How does a binder grip a surface where oily side chains sit among charged and polar ones? This site on a Zn-ribbon motif protein mixes phenylalanine, methionine and proline with arginine, lysine, aspartate and asparagine. The binder, a nanobody, has to cover the nonpolar groups while leaving the polar ones a partner or access to water. All structures and binding outcomes here are computed predictions, not laboratory measurements.

Target sequence: MKWKEMAKPNKKGPIKTIMIFCAKCRAPLYKYRKGGKGALVKCFVERIVEDHTNKQCECPNCQSTFARETLIRGTPAYKMIGGKVMAK

Starting nanobody: EVQLVESGGGLVQPGGSLTLSCAASGSIADADWTAWYRQAPGKKRELVAGIQRDGSPSYMDSVKGRFTISRDNAKNSVYLQMNSLRAEDTAVYYCAAVYDFGGKLELYWGQGTLVTVSS

The predicted pose of the binder on its target:
């Protein structure tokens, strides 16, 4: 696992904490520190405050795949799949 | 606003059974999703079983065939029947529910009930 030597994203700090839910079954997925006002297109792993999933990127209730692992400028992230999550 | 209260926890021998109950102060029929989670000491809270608005249940693999989630809308309650209990099922069990208030999803938790499975 290559997590500590990577460059972090340029950030201004989190604006607010939101809940992310499965769009299919409404089960909670993450409590997340969102760092901007735009649409939720990705979640940095380091900003996930609570992880309600059992298996990575998979809803623990209905097993819908809602994201893919990725690196953004070397920082671990989950790229959200359009239409698979609700952020509130 | 919504209060969830668990009951039914206790000490039980391996192989035994318990029924957990979760009473809701709001209408449980209006919840989009309700579930039981558990948290053992020093471990992450994990989803055990969930039940959707239409009554469709789901279970984590380690409890399938042993646990049954059910909902009684008339009694405004959700239940977890736990059979063939094992020591690794020892945890505080939490009831959770998700409500949709005009497009705003809200997650509510109970305070927990302790289940101890011990010889």
């Amino acid at each position: 696992m290559k997590w500590k030597e990577m460059a972090k994203p340029n950030k201004k700090g989190p604006i607010k904490t939101i809940m992310i839910f499965c769009a299919k079954c409404r089960a909670p997925l993450y409590k997340y520190r969102k760092g901007g006002k735009g649409a939720l297109v990705k979640c940095f792993v380091e900003r996930i405050v609570e992880d309600h999933t059992n298996k990575q990127c998979e809803c623990p209730n209905c097993q819908s795949t809602f994201a893919r692992e990725t690196l953004i400028r070397g920082t671990p992230a989950y790229k959200m799949i359009g239409g698979k999550v609700m952020a509130k | 606003e919504v209060q969830l209260v668990e009951s039914g926890g206790g000490l039980v021998q391996p192989g035994g059974s318990l029924t957990l109950s979760c009473a809701a102060s709001g209408s449980i029929a209006d919840a989009d999703w309700t579930a039981w989670y558990r948290q053992a000491p020093g471990k992450k809270r994990e989803l055990v079983a969930g039940i959707q608005r239409d009554g469709s249940p789901s279970y984590m693999d380690s409890v399938k065939g042993r646990f049954t989630i059910s909902r009684d809308n008339a009694k405004n309650s959700v239940y977890l029947q736990m059979n063939s209990l094992r020591a690794e099922d020892t945890a505080v069990y939490y009831c959770a529910a998700v409500y949709d208030f005009g497009g705003k999803l809200e997650l509510y938790w109970g305070q927990g009930t302790l289940v101890t499975v011990s010889s």

Numbering runs sequentially along each chain, not by an antibody scheme. In the starting model, the binder's CDR3 loop meets target Phe21, its CDR1 and CDR3 aspartates pair with target Arg26, and its CDR2 lies by target Cys25 and Asn61. Each mutant is made from and compared with the reference, the best design so far, which is initially this nanobody.

Would V98W compromise the binder's hold on the target? Yes, the predicted hold is far weaker. Val98 in CDR3 rests against target Phe21, whereas the tryptophan mutant has no reliable modelled placement. The indole may be too large for the space valine fills.

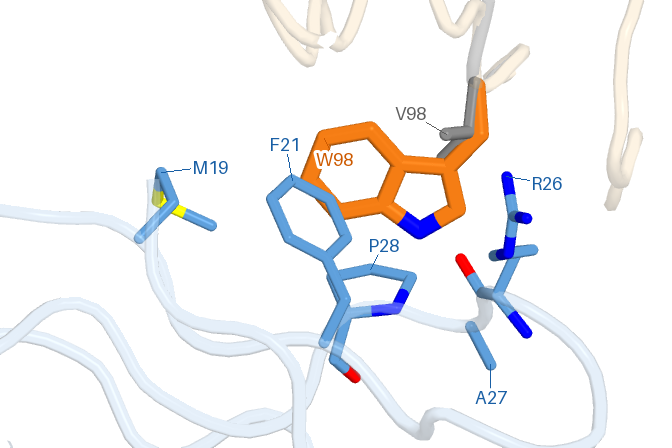
V98W overlaid on the reference pose near target Phe21, Arg26 and Pro28, with the old side chain gray, the new one orange and target residues blue. Here and below, any dashes link polar atoms that lie close in one sampled model; the description keeps to bonds found in a majority of the models.

What does G50K do to affinity for the target? It lowers predicted affinity sharply. Gly50 in CDR2 only grazes target Asn61, and with lysine the binding geometry becomes uncertain. Glycine has no side chain, so its slight contact need not mean there is room for a long, charged one.

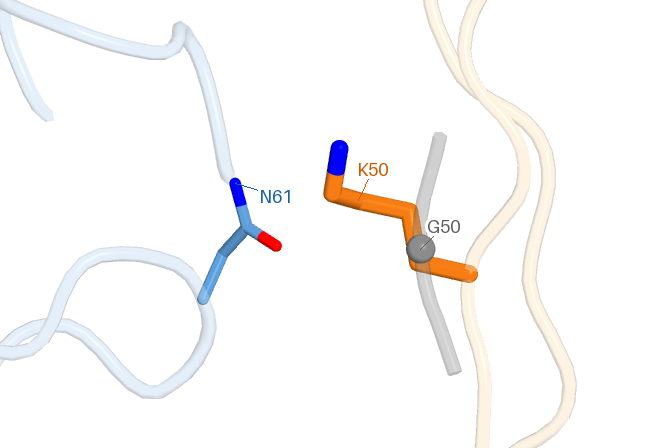
G50K beside target Asn61.

Does binding rise after G50Y? No, it is predicted to fall steeply. An aromatic ring replaces the glycine next to target Asn61, and no dependable pose emerges. Since neutral tyrosine fares like charged lysine, bulk is the likelier problem.

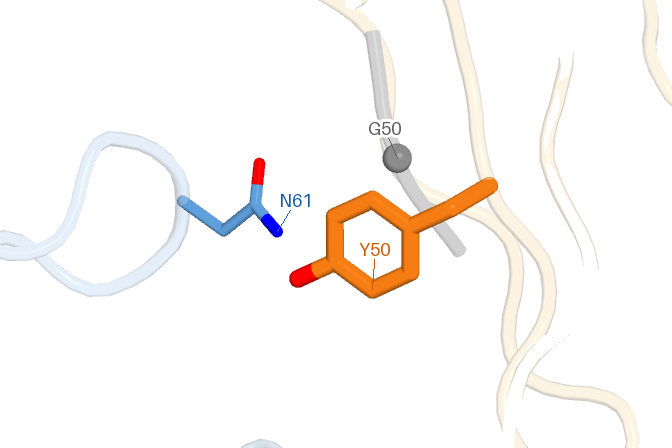
G50Y beside target Asn61.

Is L107W likely to loosen the hold? Yes, the modelled loss is large. Leu107 in CDR3 lies against target Phe21 and Pro28, while the tryptophan's contacts cannot be assigned with confidence. Both residues are hydrophobic, which suggests that shape matters here.

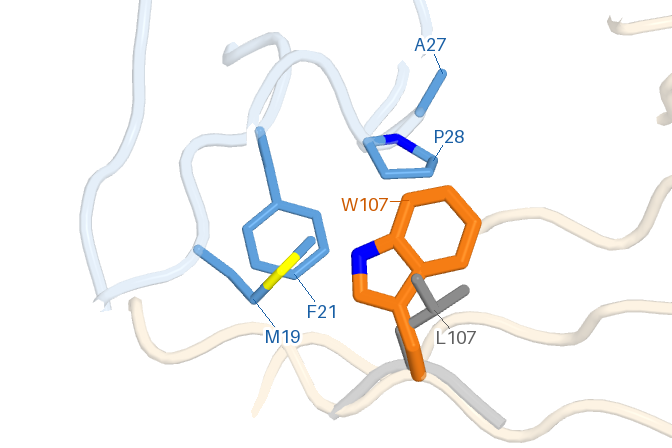
L107W overlaid on the reference pose near target Met19, Phe21 and Pro28.

How does V98A affect affinity? Computed affinity drops. Alanine removes the branches with which Val98 reaches target Phe21, and the mutant cannot be placed reliably. Together with the tryptophan result, this suggests a preference for intermediate size, with excess bulk the costlier change.

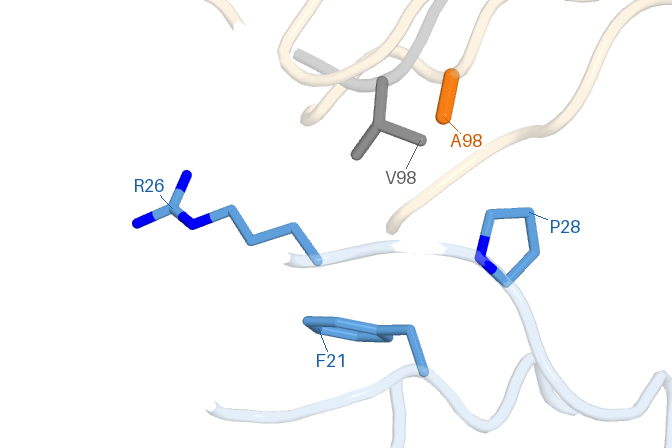
V98A near target Phe21, Arg26 and Pro28.

Does L107H strengthen binding? No, predicted binding weakens. A polar ring replaces the leucine covering target Phe21 and Pro28, and the resulting complex is too uncertain to interpret. Histidine costs less than tryptophan, but this nonpolar patch seems to prefer an aliphatic side chain to either ring.

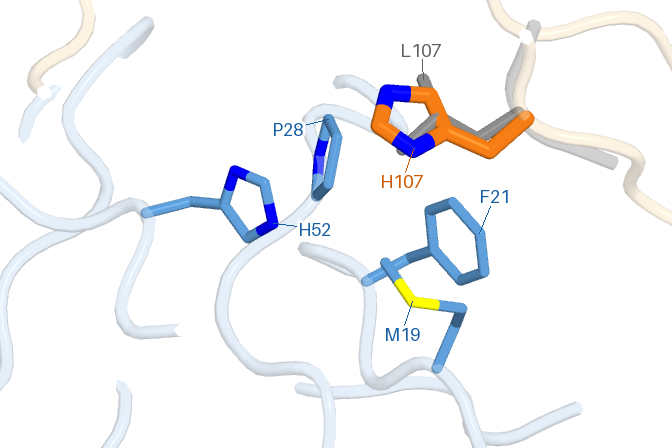
L107H among target Met19, Phe21, Pro28 and His52.

Would S58R compromise the hold? Probably not, as the predicted hold stays about the same. Ser58 in CDR2 touches target Asn61 and hydrogen-bonds to both its backbone and its side chain. Arginine keeps the packing and the backbone bond, so the side-chain bond appears dispensable. The reference keeps serine.

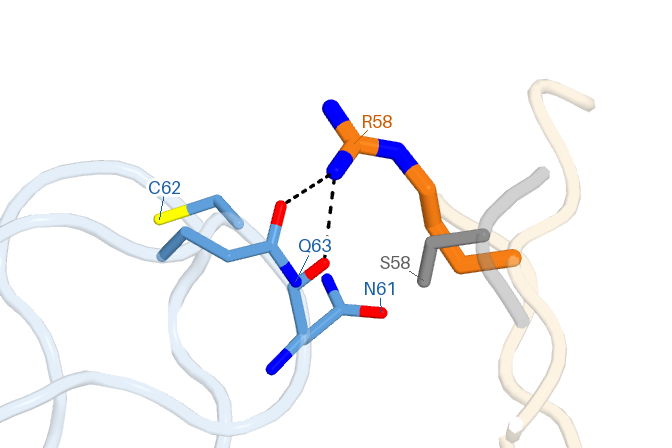
S58R near target Asn61, Cys62 and Gln63.

What does S58N do to affinity? It raises predicted affinity, and this mutant becomes the reference. Asn58 still sits against target Asn61 but makes neither of serine's hydrogen bonds. A compact amide may suit this polar loop better than serine or arginine, although the contacts do not explain the gain.

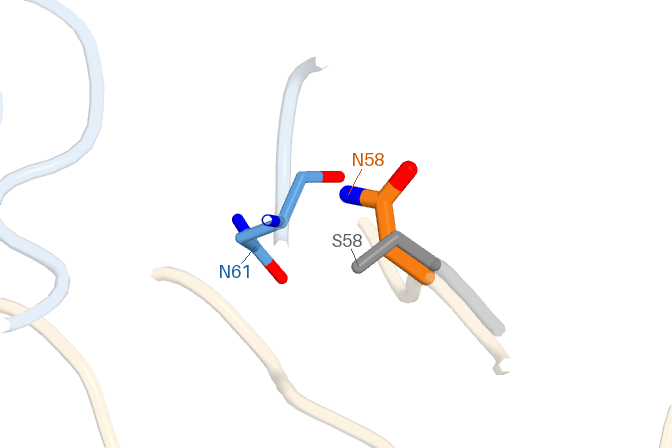
S58N beside target Asn61.

With Asn58 carried forward, does binding rise after Q52L? No, computed binding falls. Leucine touches target Cys25 just as Gln52 in CDR2 does. Elsewhere, the backbone of binder Leu47 gains a hydrogen bond to target Asn54, binder Asn58 bonds to the backbone of target Asn61, and binder Glu106 forms a salt bridge with target Lys88. These additions leave the decline unexplained, though glutamine's polar tip may suit the surroundings better.

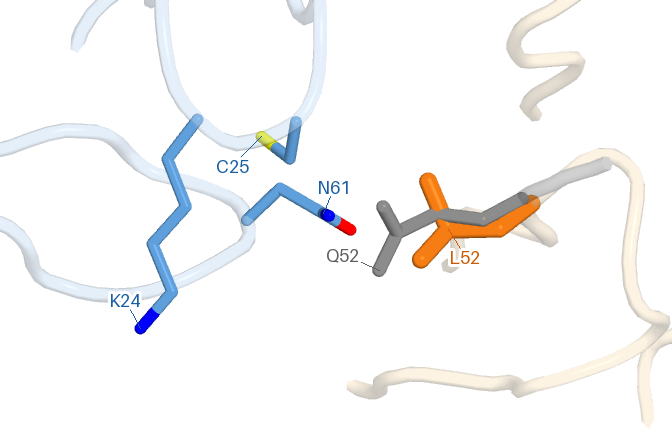
Q52L near target Lys24, Cys25 and Asn61.

Is Q52P likely to weaken the hold? Yes, a weaker hold is predicted. Glutamine's contact with target Cys25 disappears, and proline finds no lasting partner. Its ring may also constrain CDR2. Lost contact cannot be the whole story at this position, since leucine keeps it and also loses ground.

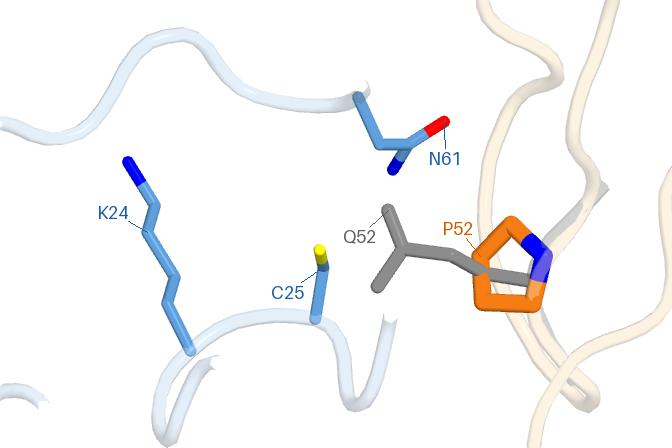
Q52P near target Lys24, Cys25 and Asn61.

What happens to affinity with L105E? Predicted affinity plunges. In the reference, Leu105 in CDR3 lies on target Phe21 and Met86. Glutamate still touches Phe21, trades Met86 for target Lys88, and forms salt bridges with target Arg26 and Lys88.

The neighbors change too. Binder Asp100 loses its salt bridge to target Arg26, binder Asp32 stops packing against that arginine, and binder Leu107 exchanges target Phe21 for Met19. New contacts from binder Leu47 to target Asn54 and binder Val98 to target Pro28 do not rescue the mutant. The added charge plausibly disturbs a nonpolar cluster while competing for an arginine that already has partners.

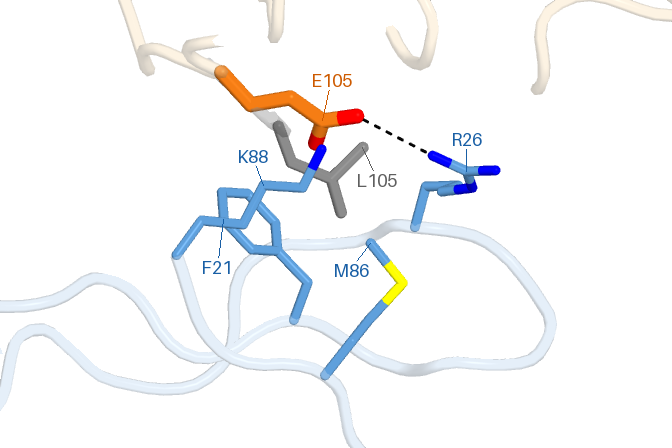
L105E among target Phe21, Arg26, Met86 and Lys88.

Does binding improve after L105I? No, it is predicted to decline, though less than with glutamate. Isoleucine retains leucine's contacts with target Phe21 and Met86 and adds one with target Lys88. No missing contact explains the loss, but branching closer to the backbone may fit less comfortably.

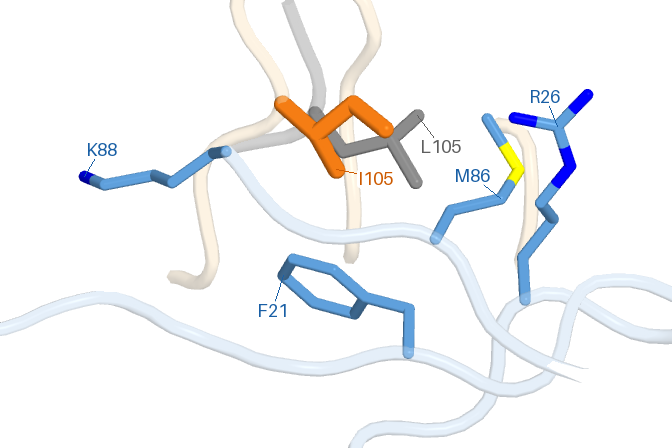
L105I among target Phe21, Arg26, Met86 and Lys88.

Would G50Y compromise the hold now that the binder carries Asn58? Yes, the predicted hold is again far weaker. Glycine's glancing contact with target Asn61 gives way to a complex with no trustworthy geometry. The substitution at position 58 apparently makes no room for a ring here.

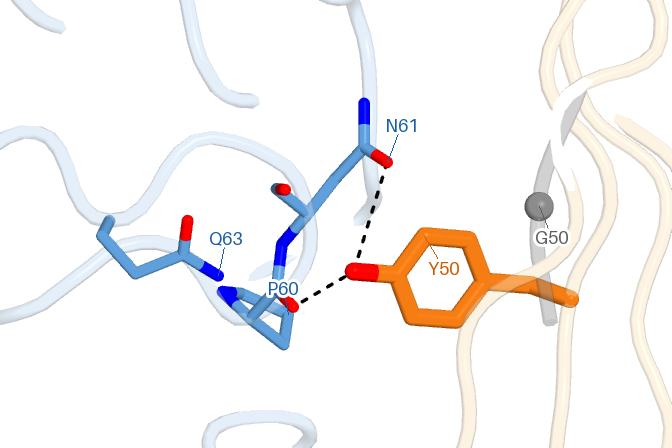
G50Y near target Pro60, Asn61 and Gln63.

What does Q52Y do to affinity? It greatly lowers computed affinity. Tyrosine preserves the contact with target Cys25 and adds a hydrogen bond to target Asn61. The backbone of binder Leu47 also bonds to target Asn54, but binder Asp32 no longer packs against target Arg26. The ring may nudge the binder out of its preferred seating, and glutamine outperforms leucine, proline and tyrosine alike.

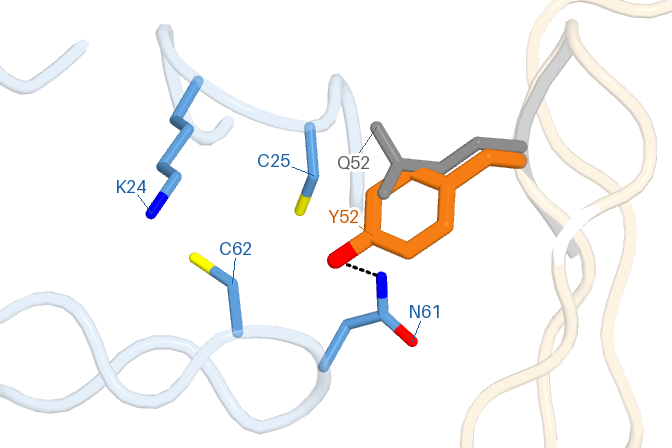
Q52Y near target Lys24, Cys25, Asn61 and Cys62.

Does binding rise after K104D? No, modelled binding falls. Lys104 in CDR3 only brushes target Lys88, and aspartate does the same, forming no salt bridge despite its opposite charge. Binder Gln52 gains a hydrogen bond to the backbone of target Cys25. These contacts do not account for the loss.

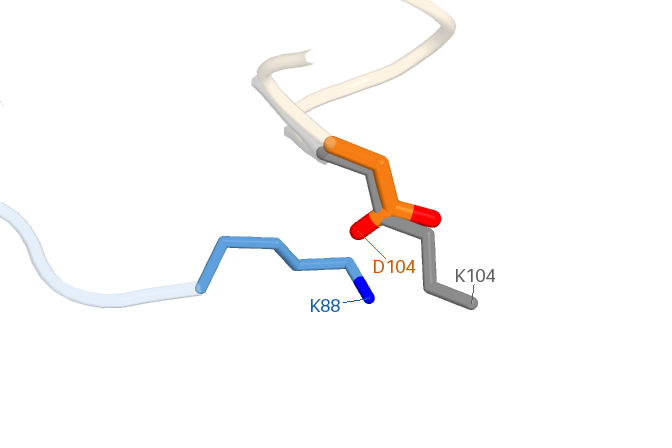
K104D beside target Lys88.

Would P57A compromise the hold? That is unlikely, as the hold is predicted to tighten, and this mutant becomes the reference. Neither proline nor alanine at this CDR2 position makes a persistent contact with the target, so the effect is presumably indirect. Removing proline's backbone constraint might help the neighboring Asn58 settle against the target.

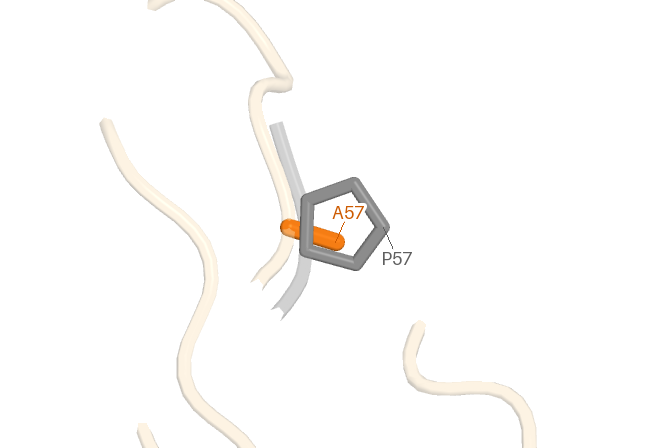
P57A, with no target residue close enough to be drawn.

The best design of the series carries S58N and P57A. Its predicted binding is far better than that of the starting nanobody, and its interface is modelled with moderate confidence.

Final nanobody: EVQLVESGGGLVQPGGSLTLSCAASGSIADADWTAWYRQAPGKKRELVAGIQRDGSANYMDSVKGRFTISRDNAKNSVYLQMNSLRAEDTAVYYCAAVYDFGGKLELYWGQGTLVTVSS

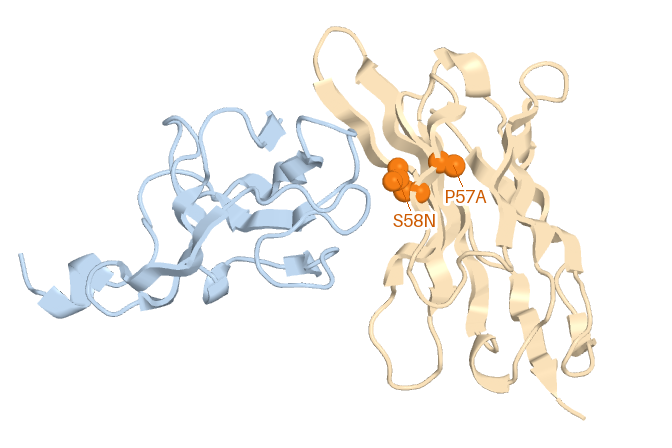
The whole final complex, with the target pale blue, the binder pale orange and the S58N and P57A side chains as orange spheres.

For this target, the predictions favor a closely fitted aliphatic cluster around target Phe21, made of binder Val98, Leu105 and Leu107. Beside it, binder Asp32 and Asp100 supply negative charge to target Arg26, while binder Trp33 spans target Arg26, Ala27, Pro28 and Asn61. The framework takes part as well, with Lys44 pairing with target Asp51, Leu47 covering target Pro60 and Asn61, and Trp109 meeting target His52. The roles of these aspartates, Trp33 and the framework rest on modelled contacts alone, since no mutant tests them.

In CDR2, the predictions favor glycine at 50, glutamine at 52, alanine over proline at 57 and asparagine at 58. They disfavor bulk at 50, a much larger or smaller side chain at 98, rings at 107, acids at 104 or 105, and even isoleucine at 105. An extra hydrogen bond or salt bridge is a poor guide on its own here, because several mutants gain one and are still predicted to bind less well.